Engineer: The target is Stage III sporulation protein D from Clostridium: MSLCNKVQERIIEEANYIITTKHTIRATAKAFNISKSTIYLDVTSRLFSINKDLYYEVRQVLEFNKKWRYSRGGKACQIRKRGKSLND

The starting minibinder is: PSPDEIADDIVEAVAEGFLKFLDSVEAELERIIGPENKKIIDAILYPFHQAFAVGLQRLIQELNRILQ

Modelled complex:
Amino acid sequence: MSLCNKVQERIIEEANYIITTKHTIRATAKAFNISKSTIYLDVTSRLFSINKDLYYEVRQVLEFNKKWRYSRGGKACQIRKRGKSLND
Amino acid sequence: PSPDEIADDIVEAVAEGFLKFLDSVEAELERIIGPENKKIIDAILYPFHQAFAVGLQRLIQELNRILQ
């Protein structure tokens, strides 16, 4: 067991928060009152070993947020399925 | 900028580089063995994630010491 249960539970909470709110790492750090560095460690490096399905969902949010900042604003940030399934 | 902000920016840059590296590795693995072999691809990616978790944790600790 490489991480204690309390740390694993926190990492899962951080992941679920990002997935449900679509917030950035910076916003998540503020919400949890911890550093951006710790959030990055938790969701980019530790989360894969804890729950890889959550990891990939978090990655989709992070990548969407980056594209959103550089593309034109869209009203509906509808959830993309695994991959690019927003095509009707 | 404060020492904490500098440390956070450095960790962010390293973590983003790590994510780009992993994306590149995953794309090459999908090309070589096929994307339908996701479980095998994830098994190959697993040790990279573990190594980077150790590395990022050490980086955060060292930056906190150095930039104190």

Analyst: All structures and binding outcomes here are computed predictions, with no measurements behind them.

Engineer: The first round makes the replacement Ala53→Thr in the binder's second helix. How does it fare?

Analyst: It is predicted to be deleterious, so the starting design remains the current lead. Alanine rests against the target's Ser45, whereas threonine only grazes Leu41, Ser45 and Arg46. Binder Glu16 gains contact with target Tyr40, but binder Gln57 loses its hydrogen bond to Arg46. A branched side chain may fit poorly where a methyl group sits comfortably.

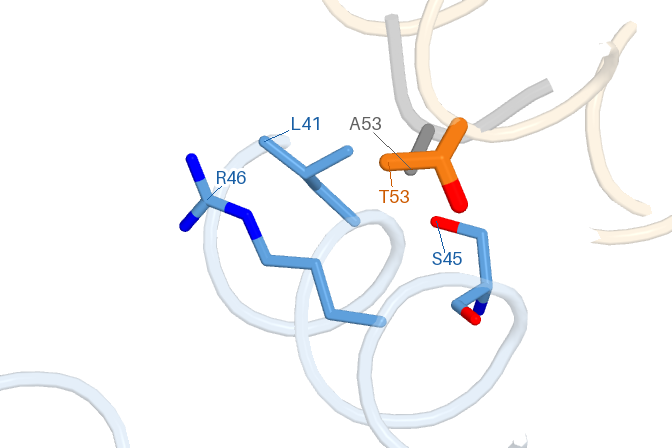
Ala53→Thr, with the old side chain in gray, the new one in orange, and target Leu41, Ser45 and Arg46 in blue. Each close-up shows one of several predicted models, with close polar atoms joined by dashes; the text goes by what most predictions agree on, which may be fewer bonds.

Engineer: What about Glu12→Gln, in the first helix?

Analyst: That is predicted to be neutral and is not kept. Glutamate forms a salt bridge with target Lys36, and it both lies against and hydrogen-bonds to target Tyr40. Glutamine preserves the Tyr40 interactions and offers Lys36 a hydrogen bond, which seems an adequate substitute for the charge pair.

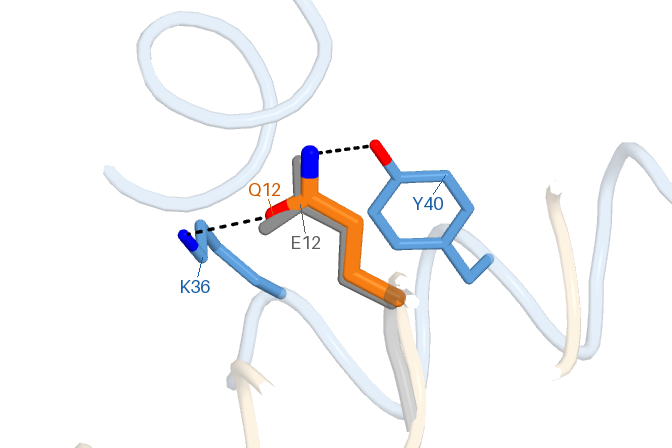
Glu12→Gln beside the target's Lys36 and Tyr40.

Engineer: Glu26→Arg reverses a charge farther along that helix. What happens?

Analyst: There is no appreciable predicted gain or loss, and glutamate stays. Either side chain merely brushes target Tyr56, which may explain why the charge matters little. Elsewhere, binder Glu16 gains contact with target Lys66, while binder Lys38 loses a hydrogen bond to Tyr56.

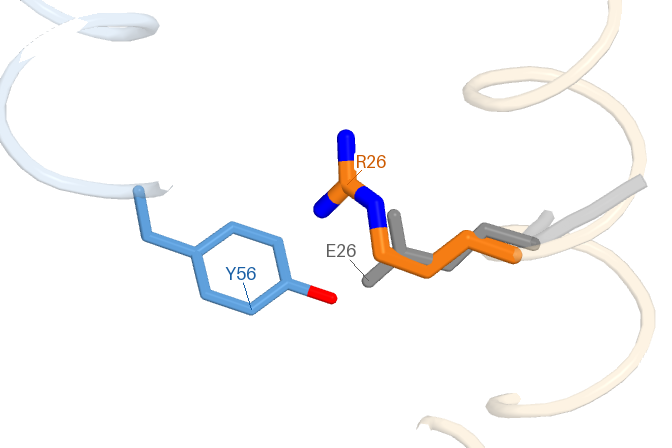
Glu26→Arg with the target's Tyr56.

Engineer: And Leu22→Ile, also in the first helix?

Analyst: This variant is a better predicted binder and becomes the current lead. Leucine has only a glancing contact with target Tyr55, and isoleucine, which branches closer to the backbone, skims both Tyr55 and Arg59. Binder Glu16 also settles against target Lys66. These small differences do not clearly account for the gain.

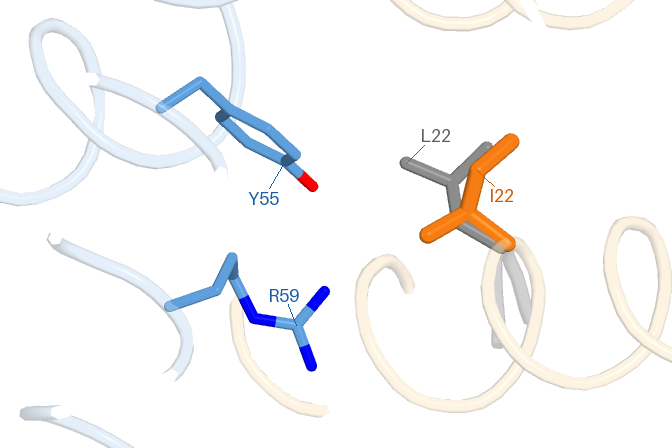
Leu22→Ile near the target's Tyr55 and Arg59.

Engineer: With Ile22 in place, what does Ala15→Trp do in the same helix?

Analyst: It brings a large predicted loss and is dropped. Alanine sits against target Tyr40. Tryptophan touches that ring too, extends to target Thr44 and Leu62, and hydrogen-bonds to Thr44. However, two salt bridges disappear, from binder Glu16 to target Lys66 and from binder Asp42 to target Lys52. The bulky indole probably disturbs the surrounding fit more than its own contacts can repay.

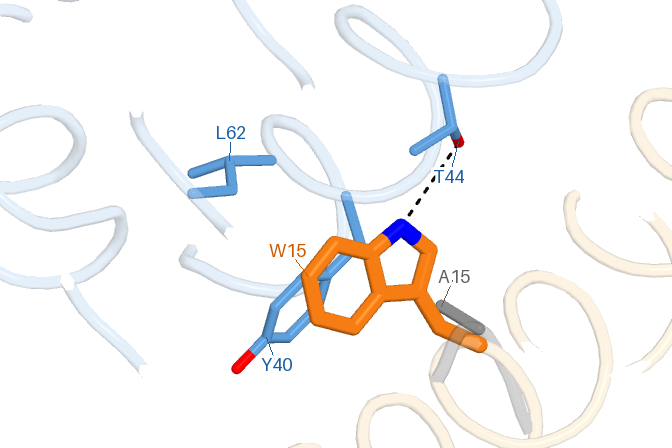
Ala15→Trp among the target's Tyr40, Thr44 and Leu62.

Engineer: The next round tries Leu19→Ile, one helical turn along. What is the result?

Analyst: It is a poorer predicted binder, so leucine stays. Both side chains lie against the target's Thr44 and Arg59, and the contacts leave the difference unexplained. Leucine's shape may suit this spot better, or its greater preference for helices may matter.

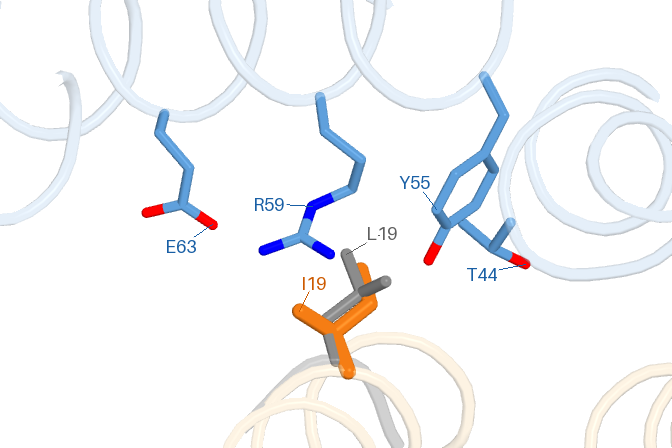
Leu19→Ile with the target's Thr44, Tyr55, Arg59 and Glu63.

Engineer: How does Tyr46→Leu in the second helix compare?

Analyst: It is predicted to be beneficial and joins Ile22 in the current lead. Leucine covers the same target residues as tyrosine, Phe48 and Ser49, so that packing needs no aromatic ring. Nearby, binder Asp42 gains packing against target Tyr56 but gives up its salt bridge to Lys52. The smaller nonpolar side chain may let this patch settle more comfortably.

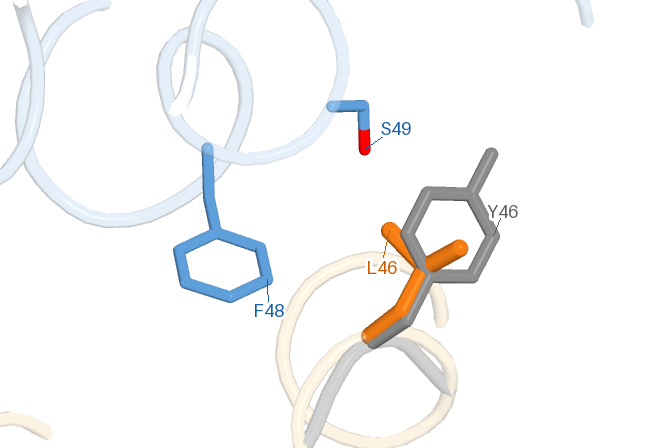
Tyr46→Leu beside the target's Phe48 and Ser49.

Engineer: What comes of Asp8→Glu, early in the first helix?

Analyst: The replacement is predicted to be neutral and is left out. Aspartate rests against target Lys36 and hydrogen-bonds to Ser37, while the longer glutamate only skims Ser35, Lys36 and Ser37. Binder Asp42 also loses its packing against target Tyr56. Keeping a negative charge near Lys36 may be why the looser contacts are tolerated.

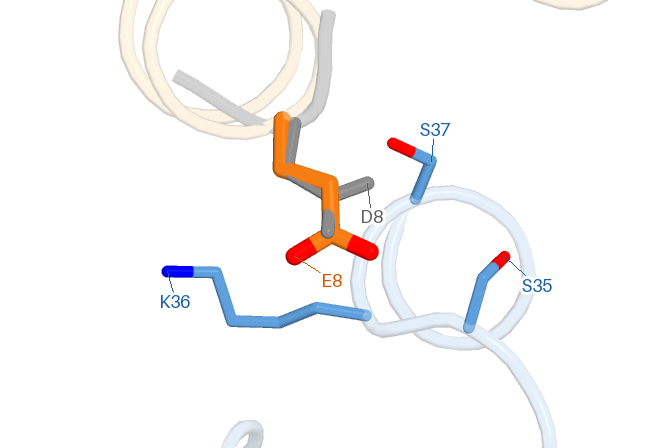
Asp8→Glu with the target's Ser35, Lys36 and Ser37.

Engineer: And Ala7→Lys, next door?

Analyst: It is neither a better nor a poorer predicted binder, so the current lead stands. Like alanine, lysine makes only faint contact with target Ser37, and its amino group finds no steady partner on the target. Binder Glu16 loses its hydrogen bond to target Tyr40 without evident cost.

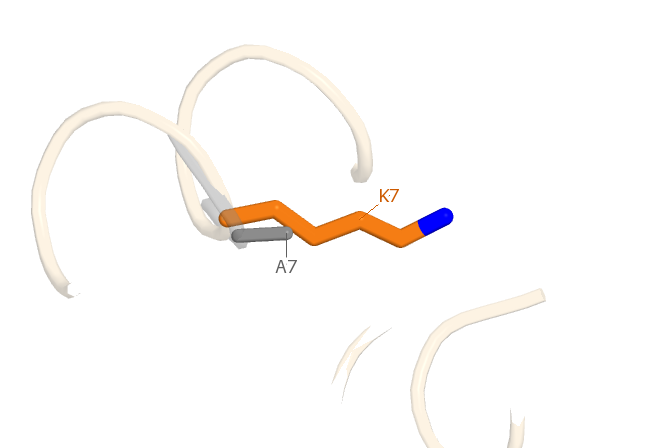
Ala7→Lys, with no target residue near enough to be drawn.

Engineer: In the second helix, what does Ala53→Asn give?

Analyst: A predicted loss, and alanine is retained. Asparagine keeps the contact with target Ser45 and adds a hydrogen bond to it, while binder Asp9 gains a salt bridge to target Lys36, so the contacts alone would mislead. Since threonine also fares worse, I infer that this position prefers a small side chain. A larger polar group may crowd the site or pay a price for shedding water.

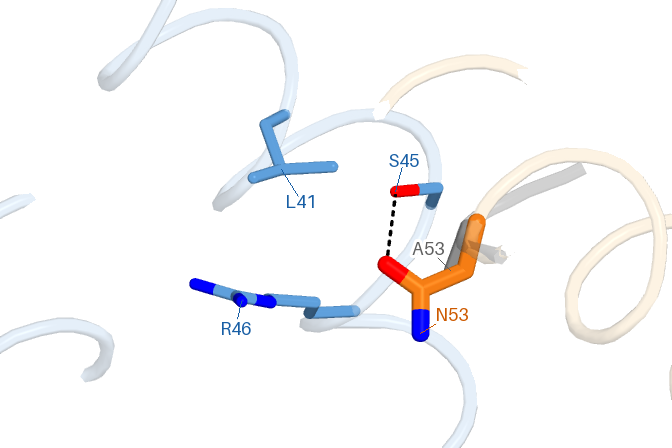
Ala53→Asn near the target's Leu41, Ser45 and Arg46.

Engineer: What about Leu56→Pro, a turn farther on?

Analyst: That is predicted to be strongly deleterious and is discarded. Proline still touches target Leu41, as leucine does. Although binder Asp8 and Asp9 gain polar contacts, Glu12 and Glu16 lose their hydrogen bonds to target Tyr40, and binder His49 loses its bond to the backbone of target Thr44. Proline lacks the amide hydrogen a helix relies on, so it plausibly distorts the helix and shifts the interface.

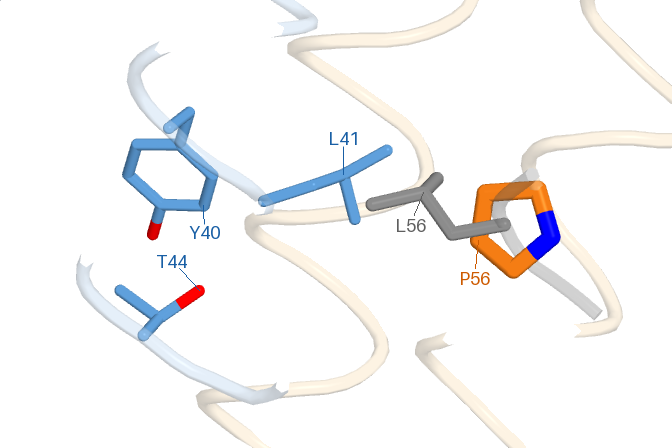
Leu56→Pro with the target's Tyr40, Leu41 and Thr44.

Engineer: How does the neighboring replacement Gln57→Glu turn out?

Analyst: The prediction is neutral, and glutamine stays. Both residues lean on target Leu41, and the hydrogen bond to target Arg46 becomes a salt bridge. The added attraction may be offset by the cost of drawing a charged group partly out of water.

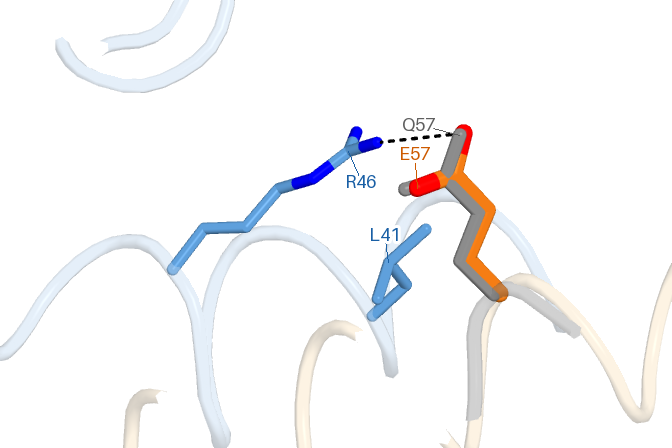
Gln57→Glu beside the target's Leu41 and Arg46.

Engineer: Back in the first helix, what does Ala7→Arg do?

Analyst: It yields a predicted gain, so the current lead now carries Arg7, Ile22 and Leu46. Where alanine hardly reaches target Ser37, arginine hydrogen-bonds to it. Binder Asp8 adds a bond to the backbone of that serine, although binder Glu16 loses its bond to target Tyr40. Lysine's neutral result suggests that positive charge is not enough, and that the reach and bonding geometry of arginine's guanidinium group matter.

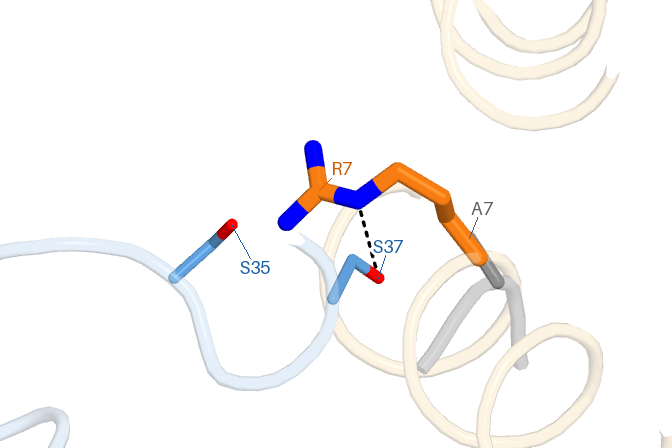
Ala7→Arg with the target's Ser35 and Ser37.

Engineer: The next round is Lys39→Val, in the second helix. What follows?

Analyst: It is predicted to be neutral and is not carried forward. Neither side chain has a lasting contact with the target, which fits the indifference to swapping a long, charged residue for a short, nonpolar one.

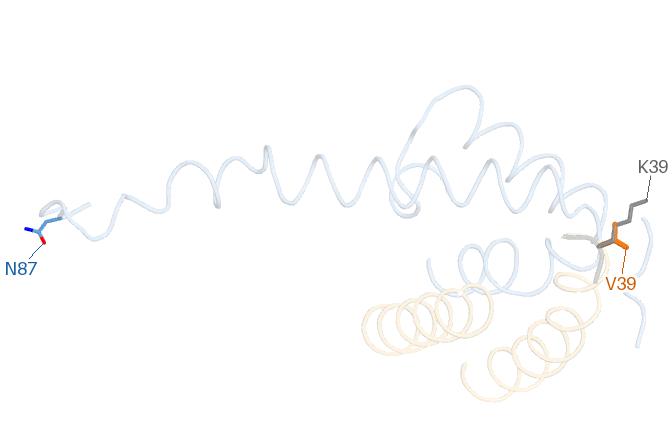
Lys39→Val with the target's Asn87.

Engineer: And Lys38→Leu, just before it?

Analyst: No real predicted gain or loss results, so lysine remains. In the current lead, Lys38 does not engage the target consistently, and neither does leucine in its place. Binder Asp42 loses its packing against target Tyr56, apparently with little consequence.

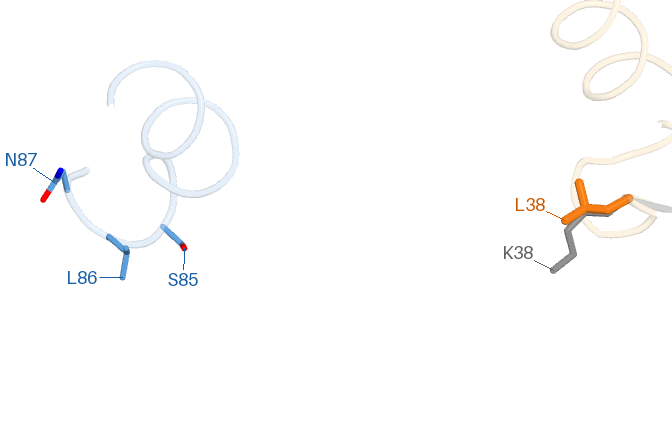
Lys38→Leu with the target's Ser85, Leu86 and Asn87.

Engineer: What happens with Asp42→Phe in that helix?

Analyst: It is an equally good predicted binder, or close to it, and is not adopted. Both residues fit against the target's Phe48, Lys52 and Tyr56. Phenylalanine cannot make aspartate's hydrogen bond to Tyr56, but binder Glu26 now touches that tyrosine and bonds to it. The changes may roughly cancel.

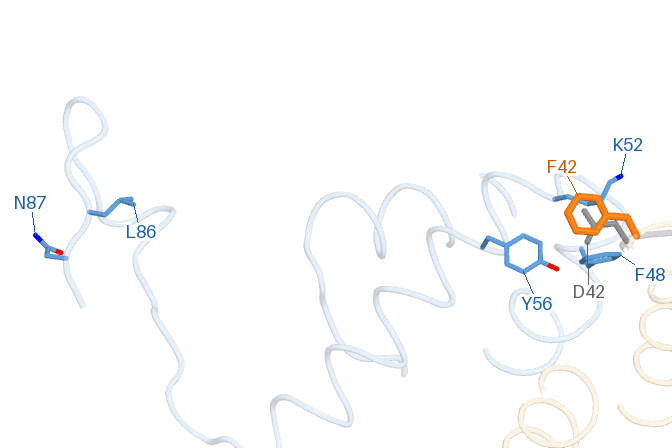
Asp42→Phe among the target's Phe48, Lys52, Tyr56, Leu86 and Asn87.

Engineer: How about Leu46→Glu, one turn along?

Analyst: This replacement is predicted to be neutral, leaving leucine in place. Glutamate keeps the packing against target Phe48 and Ser49, and adds a hydrogen bond to Ser49 and a salt bridge to target Lys52. Those bonds may just repay the cost of putting a charge beside a nonpolar ring.

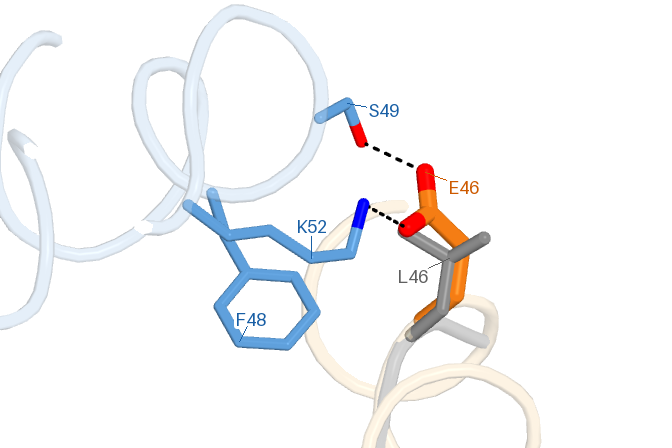
Leu46→Glu beside the target's Phe48, Ser49 and Lys52.

Engineer: Glu12→Gln comes up again in the first helix, now on the current lead. What is the outcome?

Analyst: Once more it is predicted to be neutral, and glutamate stays. Glutamine holds on to target Tyr40 through packing and a hydrogen bond, but this time no bond replaces the salt bridge to target Lys36. Binder Glu16 also loses its bridge to target Lys66. Together, the two rounds suggest that the charge at position 12 is dispensable.

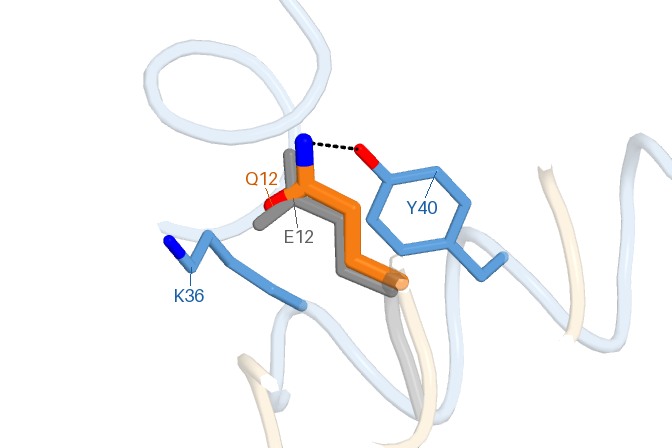
Glu12→Gln with the target's Lys36 and Tyr40.

Engineer: And Asp8→Tyr, a turn earlier?

Analyst: That makes a poorer predicted binder and is set aside. Tyrosine spreads across the target's Ile25, Lys36 and Tyr40 but gives up aspartate's hydrogen bonds to Ser37. Binder Arg7 loses its Ser37 bond too, and binder Glu12 loses its polar links to Lys36 and Tyr40. New salt bridges from binder Glu5 to target Arg26 and Lys36 apparently do not compensate. The large ring seems to disrupt a polar network that a small acid supports.

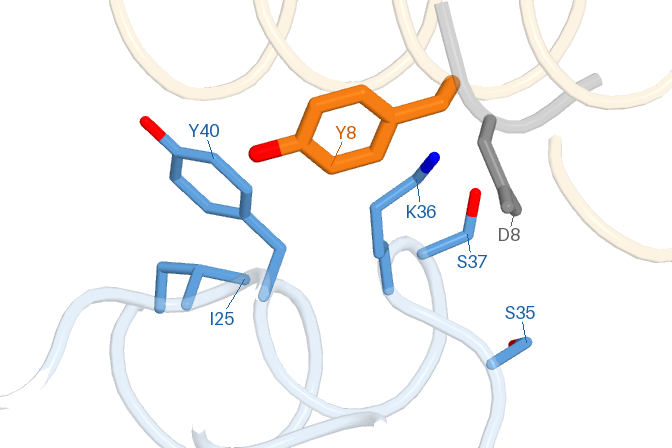
Asp8→Tyr among the target's Ile25, Ser35, Lys36, Ser37 and Tyr40.

Engineer: Which design ranks highest overall?

Analyst: The one carrying Ala7→Arg + Leu22→Ile + Tyr46→Leu. It is a far better predicted binder than the start, and its interface is modelled with confidence.

Its sequence is: PSPDEIRDDIVEAVAEGFLKFIDSVEAELERIIGPENKKIIDAILLPFHQAFAVGLQRLIQELNRILQ

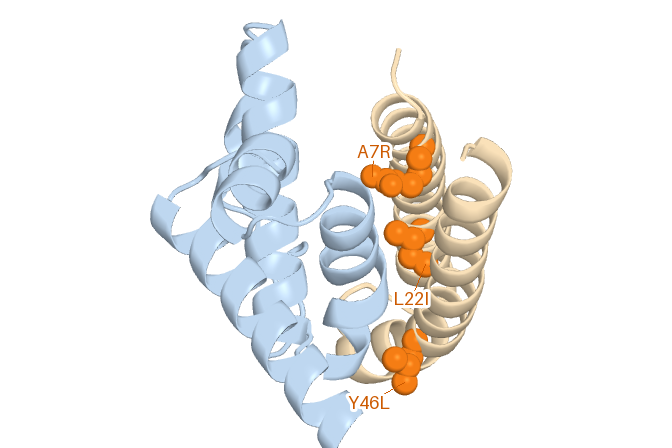
The whole final complex, with the target in pale blue, the binder in pale orange, and the side chains that differ from the start as orange spheres.

Engineer: So what does this target want from a binder?

Analyst: Along the binder's first helix, the predictions favor polar partners for the target's Lys36, Ser37 and Tyr40: arginine at position 7, an acid at 8, and glutamate or glutamine at 12. They prefer compact alanine at 15 against target Tyr40, leucine at 19 against target Thr44 and Arg59, and isoleucine at 22. Binder Glu16 and Asp23 supply salt bridges to target Lys66 and Arg59, though neither is varied here.

On the second helix, the patch around target Phe48 accepts aspartate or phenylalanine at binder position 42 and leucine or glutamate at 46, with binder His49 alongside. The predictions favor alanine at 53 against target Ser45, leucine at 56 against target Leu41, and glutamine or glutamate at 57 to pair with target Arg46. Binder positions 26, 38 and 39 tolerate the replacements tried.

The predictions disfavor bulky rings at 8 and 15, larger polar residues at 53, isoleucine at 19 and proline at 56. They tend to favor side chains that preserve the surrounding fit over those that simply add contacts.